Fitting a nanobody to the strand face of a DUF4864 protein

This site, on a DUF4864 domain-containing protein from Rhodobacterales, posed a problem of mixed chemistry. Its strands presented aromatic and aliphatic side chains beside arginine, glutamine and threonine, and ran out into a proline-rich tail. A binder had to cover the greasy parts without stranding the polar ones. Nothing was measured in a laboratory: the structures were predicted, and each effect was judged from a model's score for the interface.

Target sequence: MIRHYVITLILVLGVGLAGTPRAALAQSAPEIDNRVEATIAAQLEAFRAQDIPRAWSYASPLIQNLFGDQDQFARMVEQGYPMVWHPLTYRFGTARMTQTGVFQQVEVIDRDGQSHLLIYEMVEIAGDWRINGVHYMPQPPASV

Starting nanobody, numbered sequentially rather than by an antibody scheme: EVQLVESGGGLVQAGGSLRLSCVASGIDLDKNLNAWYRQPPGNERDWVATIILDVTFYADSVKGRFTVSRDNAKNTLYLQMNSLEPEDTATYYCWDGQNQIWGQGTLVTVSS

Co-folded model of the target and the binder:
């Protein structure tokens, strides 16, 4: 019965002290956060699919309080923003930071192929982007 | 009465500058969405620039050359046009989004 204990006590790897918190590393903010465009695209796709509960979920608390419910919201969009209600395609233009969020230019093509220029007012609420307003730029009337 | 009145148009040589003004009366422009449009001869009216609050947007064809601004104390919208090209020849219109009204237009002619 062989009892050999070799106890070699190798004490203490030098632990690299304190990794610096990486939250403060100087990384320039990405231009405008890509999640702004993703949120707008998600709402436009929800309207395309006629998924009103989903489209409603991207509206800011201000917009939700203004309309009270999804049905009032849906009626306003259908009547006032038919290009948003049934978009054919869309593309993102210039975005500008504000003190409270982002203004994002969006061109929407309707099902007749007509271009509409919109400015989305975006706010960040608890880390999520929400649509706080949509400003329609008029197309000039066709010459008669 | 409620109206927008543009001024400052005229004949200018290519490379020159003009400043257009749009004076509002009967309405207050403050914080409204205001825009400049232009209609080249024989063509549709095209968007040029927008201001909402203190944030500005520009058509690609004028970016870096034109500047929209607003003086709320004078109730006046401006378009500073620099490095003008013959393709900038058009009637320029201002627009107020809150009241959905147009001005009468001012003609800008850029000669070579």

In the starting model, the binder's CDR2 lay against the strands. Its Phe57 touched target Thr94, Arg96, Phe103, Gln105 and Ile119, with Ile52, Leu53 and Val55 also meeting Phe103. Binder Leu33, Tyr37, Thr50 and Trp95 gathered around target Met137 and Pro138. Each variant was compared with the parent sequence, the best design up to that point.

With Leu33Ile/Ile52Lys/Phe57Glu, predicted affinity fell sharply, and the model could not place the binder reliably. The parent's residues had covered target Met137, Phe103 and His135, along with the rest of the Phe57 patch. Putting two charges onto largely nonpolar surface was probably costly, although the three mutations could not be separated.

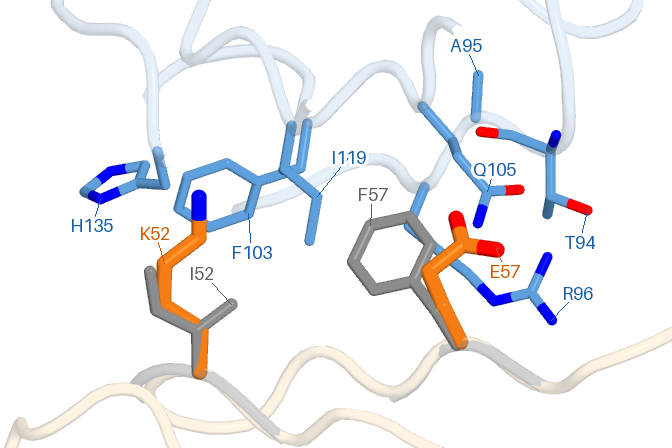
Phe57Glu and Ile52Lys laid onto the parent's pose near target Arg96, Phe103 and His135, with old side chains gray, new ones orange and target residues blue. These views use one predicted model apiece and draw its polar contacts as dashes; the discussion ignores those that don't recur across predictions.

Asp28Thr/Asp30Glu/Gln98Asn was superior by the score and became the parent sequence. None of these CDR1 and CDR3 positions held a steady contact before or after. The pose shifted, and framework Trp102 moved from target Pro138 to Pro140, but the contacts did not explain the gain.

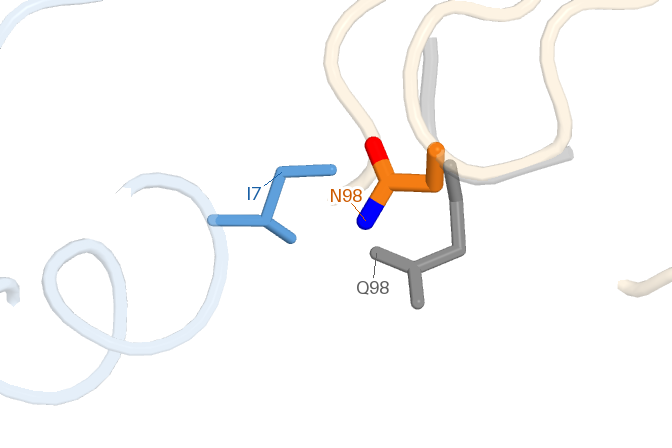
Gln98Asn near target Ile7, with the old binder laid onto the new pose.

Val55Ala/Phe57Leu/Gly97Tyr lowered predicted affinity greatly and left no dependable pose. Two side chains that had covered target Arg96 and Phe103 shrank, while a large ring replaced a CDR3 glycine that had only grazed target Ile7. Either lost packing or new crowding could have been responsible.

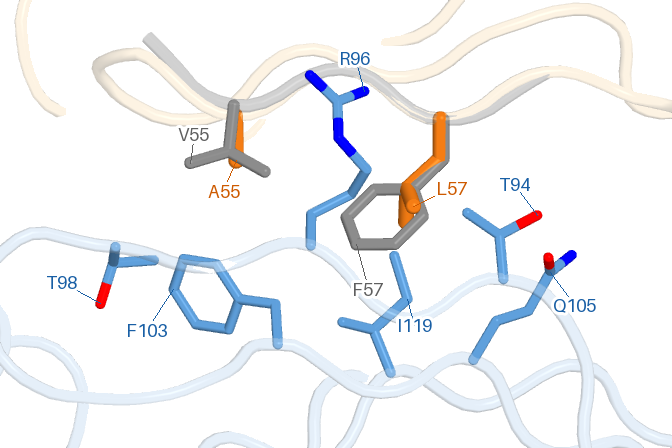
Phe57Leu and Val55Ala laid onto the parent's pose near target Arg96, Phe103 and Ile119.

Thr50Phe/Phe57Tyr/Trp95Ile was far inferior by the score, with no trustworthy placement. Binder Thr50 and Trp95 had both rested on target Met137, so the variant enlarged one of its neighbours and shrank another. It also added a hydroxyl to the ring at 57, whose own effect remained unknown.

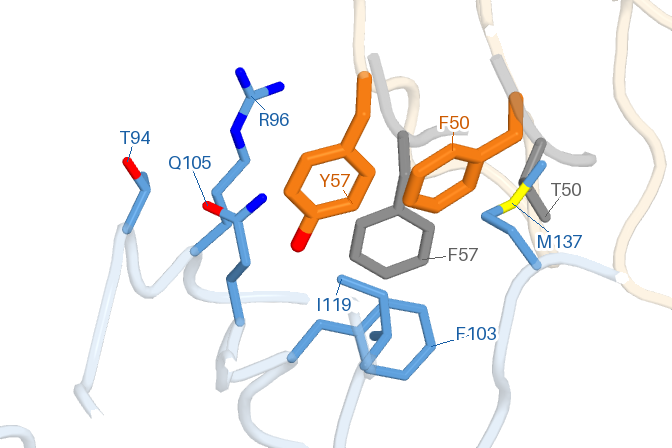
Phe57Tyr and Thr50Phe with target Arg96, Phe103 and Met137.

The single mutation Leu53Trp reduced predicted affinity. In this parent, CDR2 Leu53 no longer touched the target steadily, and tryptophan did not either. Contacts offered no explanation, beyond showing that the extra bulk bought no lasting packing.

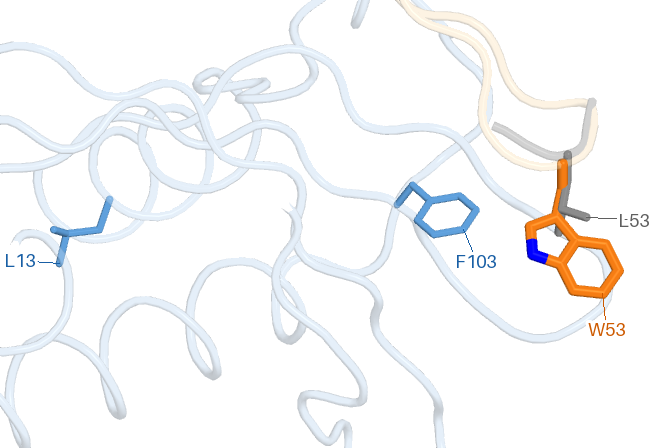
Leu53Trp with target Leu13 and Phe103.

Leu53Tyr/Phe57Trp proved much inferior by the score. Tyr53 reached target Phe103, and Trp57 hydrogen-bonded to Thr94 while keeping its other partners. However, the pose shifted: binder Trp47 left target Leu117 for Met137, and binder Trp95 lost Met137. The larger rings may have won local contacts at the expense of the overall fit.

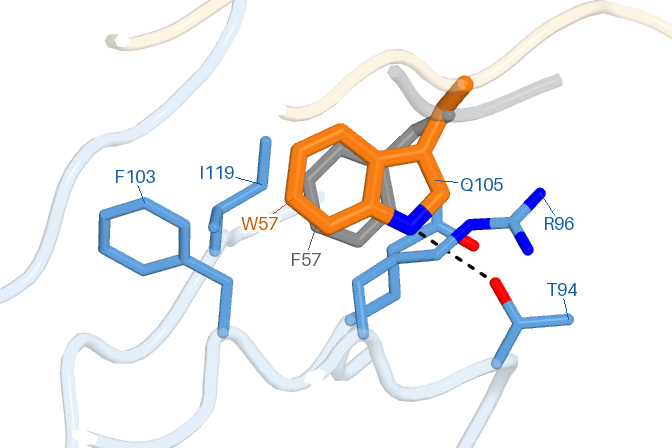
Phe57Trp with target Thr94, Arg96, Phe103, Gln105 and Ile119.

Ile52Val brought a large fall in predicted affinity. The CDR2 isoleucine had spanned target Phe103 and His135, whereas valine reached only Phe103. Since the two differ by a single methylene, the reach to the histidine ring appeared to matter.

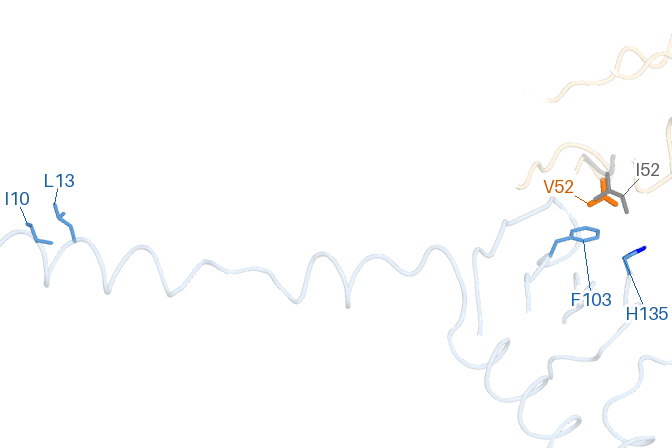
Ile52Val with target Phe103 and His135.

For Leu53Met/Trp95Asn, predicted affinity dropped steeply. Met53 picked up target Phe103, but Asn95 in CDR3 kept only Pro138 and released Met137. The pose moved, bringing binder Trp47 onto Met137 and Trp102 onto target Pro141. A small amide was plausibly a poor substitute for an indole against methionine, though the mutations were not tested apart.

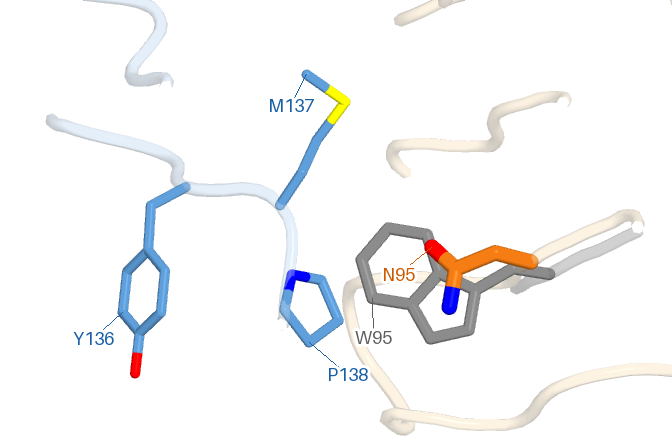
Trp95Asn with target Tyr136, Met137 and Pro138.

Leu53Gly raised predicted affinity and was carried forward. Neither residue made a steady contact, but binder Ile52 gained target Ile119, while binder Tyr37 lost Met137. Removing the side chain may have let CDR2 settle against the strands, an inference consistent with the decline on introducing tryptophan here.

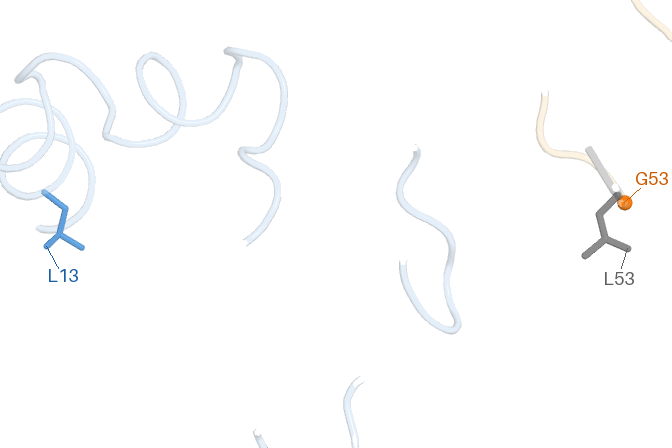
Leu53Gly with target Leu13.

Lys31Asn/Asn34Leu/Val55Phe came out far inferior by the score, and its pose was unresolved. The two CDR1 positions had made no steady contact, whereas Val55 had sat on target Arg96 and Phe103. Crowding by the new ring was a reasonable suspicion, but unproven.

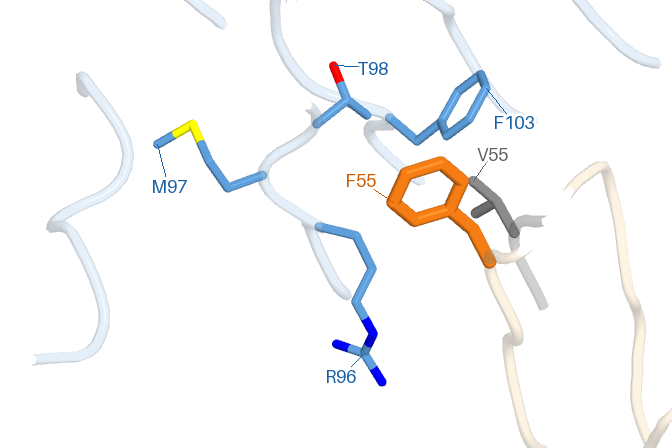
Val55Phe with target Arg96, Thr98 and Phe103.

Predicted affinity fell heavily with Ala35Pro/Phe57Met. In CDR1, Ala35 had just brushed target Met137, and proline met Pro138 instead. Met57 retained target Thr94, Phe103 and Ile119 but gave up Arg96 and Gln105, and in the shifted pose binder Thr50 and Ile52 both lost Ile119. A flexible chain seemed unable to replace the flat ring, and proline may also have distorted the backbone.

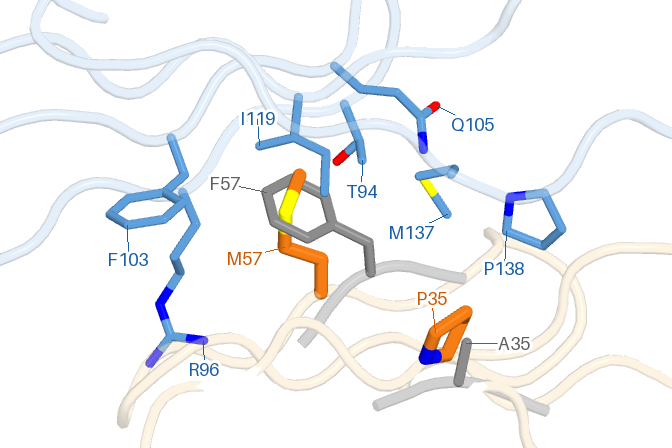
Phe57Met and Ala35Pro with target Arg96, Phe103, Met137 and Pro138.

Leu33Val/Ala35Gly/Val55Ala was about level by the score, so the parent stayed. Val33 kept target His135 but lost Met137, Gly35 made no steady contact, and Ala55 still met Arg96 and Phe103. Barring effects that cancelled, these positions tolerated modest trimming.

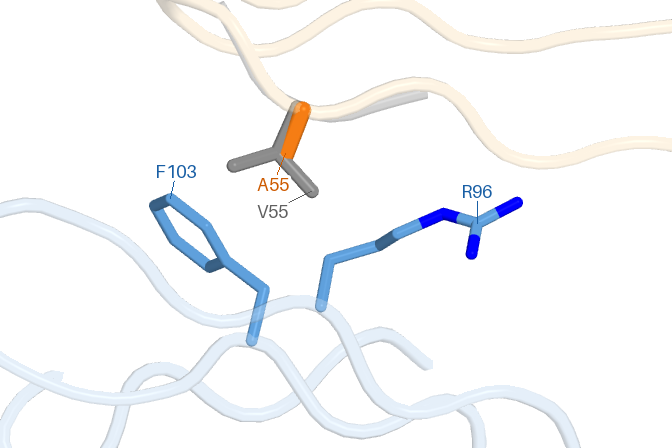
Val55Ala with target Arg96 and Phe103, the old binder laid onto the new pose.

Leu33Gly/Thr50Ala/Phe57Ile cut predicted affinity severely, and no credible complex emerged. Leu33 had covered target His135 and Met137, Thr50 had bridged Ile119 and Met137, and Phe57 had spread across the strands. Shrinking all three probably removed too much nonpolar surface.

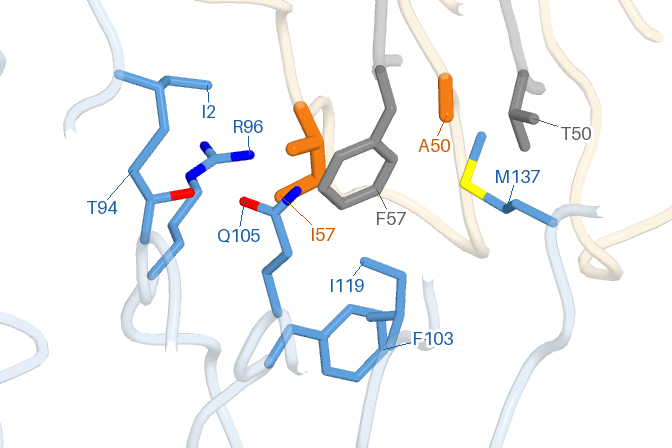
Phe57Ile and Thr50Ala with target Phe103, Ile119 and Met137.

By the score, Trp95Phe was greatly inferior. Phenylalanine held target Pro138 but lost Met137, as asparagine had. Binder Trp47 took up Met137, while Tyr37 lost its packing on Pro138 and Thr50 lost Ile119. An aromatic ring was evidently not enough, and the breadth of the indole seemed necessary to span both target residues.

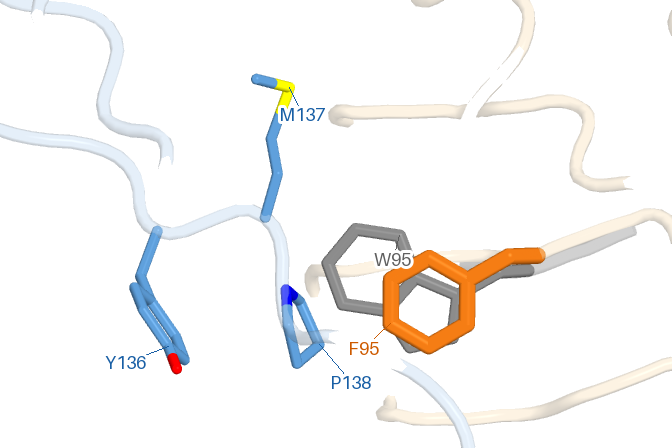
Trp95Phe with target Tyr136, Met137 and Pro138.

Phe57Leu on its own caused a large loss of predicted affinity. Leucine kept target Thr94, Arg96 and Ile119 and added Ala95, but no longer reached Phe103 or Gln105. New contacts elsewhere, including a hydrogen bond from binder Thr56 to Arg96, did not compensate. This isolated position 57 and suggested that the patch needed the shape of a phenyl ring as well as its hydrophobicity.

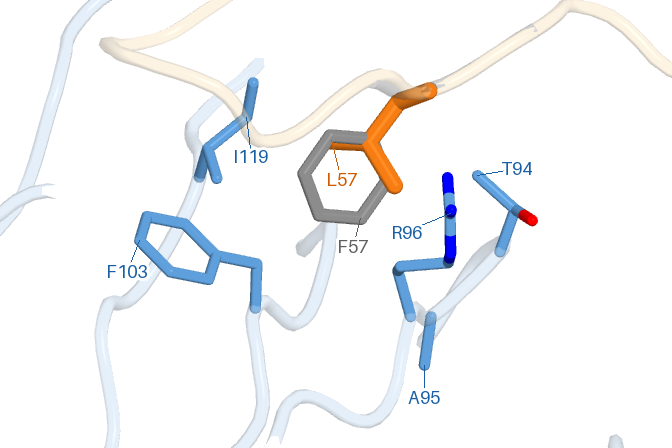
Phe57Leu with target Thr94, Ala95, Arg96, Phe103 and Ile119, the old binder laid onto the new pose.

With Asn34Leu/Asp54Gly, predicted affinity rose, and the variant became the parent sequence. Neither the CDR1 nor the CDR2 position contacted the target steadily before or after. Binder Trp102 regained target Pro138, and Ile52 lost Ile119. A second glycine might have eased the CDR2 turn, but the contacts gave no clear cause, and neither mutation could claim the credit alone.

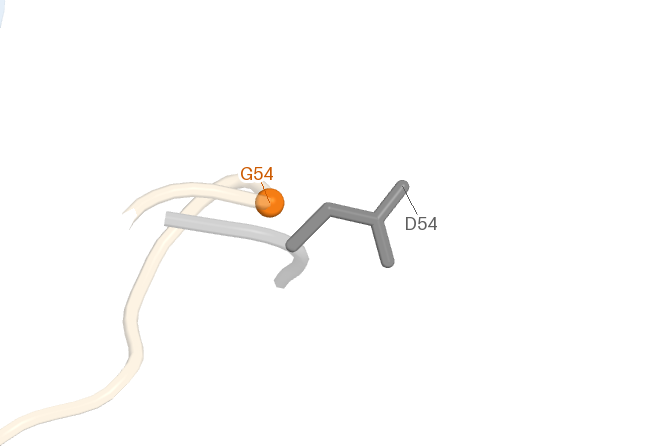
Asp54Gly, with no target residue close enough to be drawn.

Gly53Leu/Val55Thr/Phe57Trp was far inferior by the score and gave no reliable pose. Gly53 had skimmed target Thr98 and Phe103, and Val55 had rested on both and on Arg96. The variant reversed an earlier gain, put a hydroxyl into that contact and enlarged the ring at 57, any of which might have disturbed CDR2.

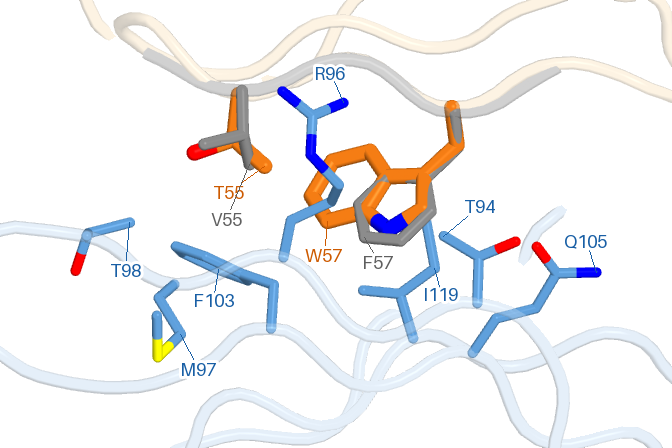
Phe57Trp and Val55Thr laid onto the parent's pose near target Arg96, Thr98 and Phe103.

Leu33Tyr/Phe57Glu sent predicted affinity far down, again without a convincing placement. Tyrosine added bulk where leucine had met target His135 and Met137. Glutamate could in principle have paired with target Arg96, but it offered little to Phe103 and Ile119, the ring's nonpolar partners.

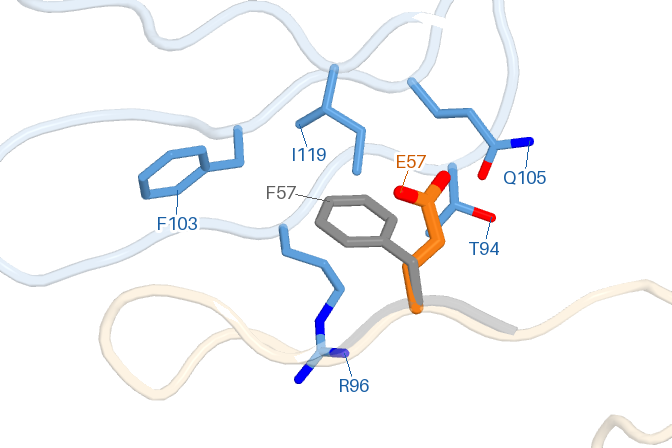
Phe57Glu laid onto the parent's pose near target Arg96, Phe103 and Ile119.

The best design overall carried Asp28Thr/Asp30Glu/Asn34Leu/Leu53Gly/Asp54Gly/Gln98Asn. It was far superior to the start by the score, and its interface was predicted with confidence.

Final sequence: EVQLVESGGGLVQAGGSLRLSCVASGITLEKNLLAWYRQPPGNERDWVATIIGGVTFYADSVKGRFTVSRDNAKNTLYLQMNSLEPEDTATYYCWDGNNQIWGQGTLVTVSS

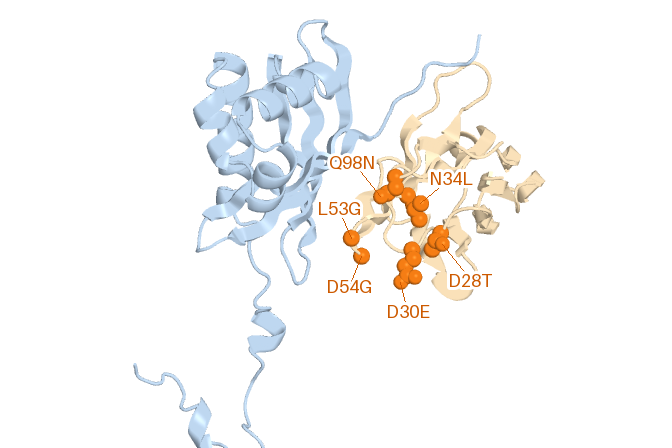
The whole final complex, with the target pale blue, the binder pale orange and side chains that differ from the start as orange spheres.

For this target, the predictions favored a closely fitted hydrophobic core. They called for phenylalanine at binder position 57, spread over target Thr94, Arg96, Phe103, Gln105 and Ile119; isoleucine at 52, reaching Phe103 and His135; and tryptophan at 95, spanning Met137 and Pro138. Binder Leu33, Thr50 and Val55 filled in around them, with some room for smaller side chains at 33 and 55. Framework Trp47 covered target Leu117, while Tyr37, Glu44, Arg45 and Trp102 held the tail from Pro138 to Ala142. Binder Tyr37 hydrogen-bonded to the backbone of target Pro138, and the backbone of binder Thr56 to target Arg96.

The predicted gains all came from positions without steady contacts, most clearly glycine at binder position 53. The predictions argued against bulk there, against shortening 52 or 95, and against replacing Phe57, since every variant that did so fared far worse, whether the newcomer was charged, aliphatic or a larger ring.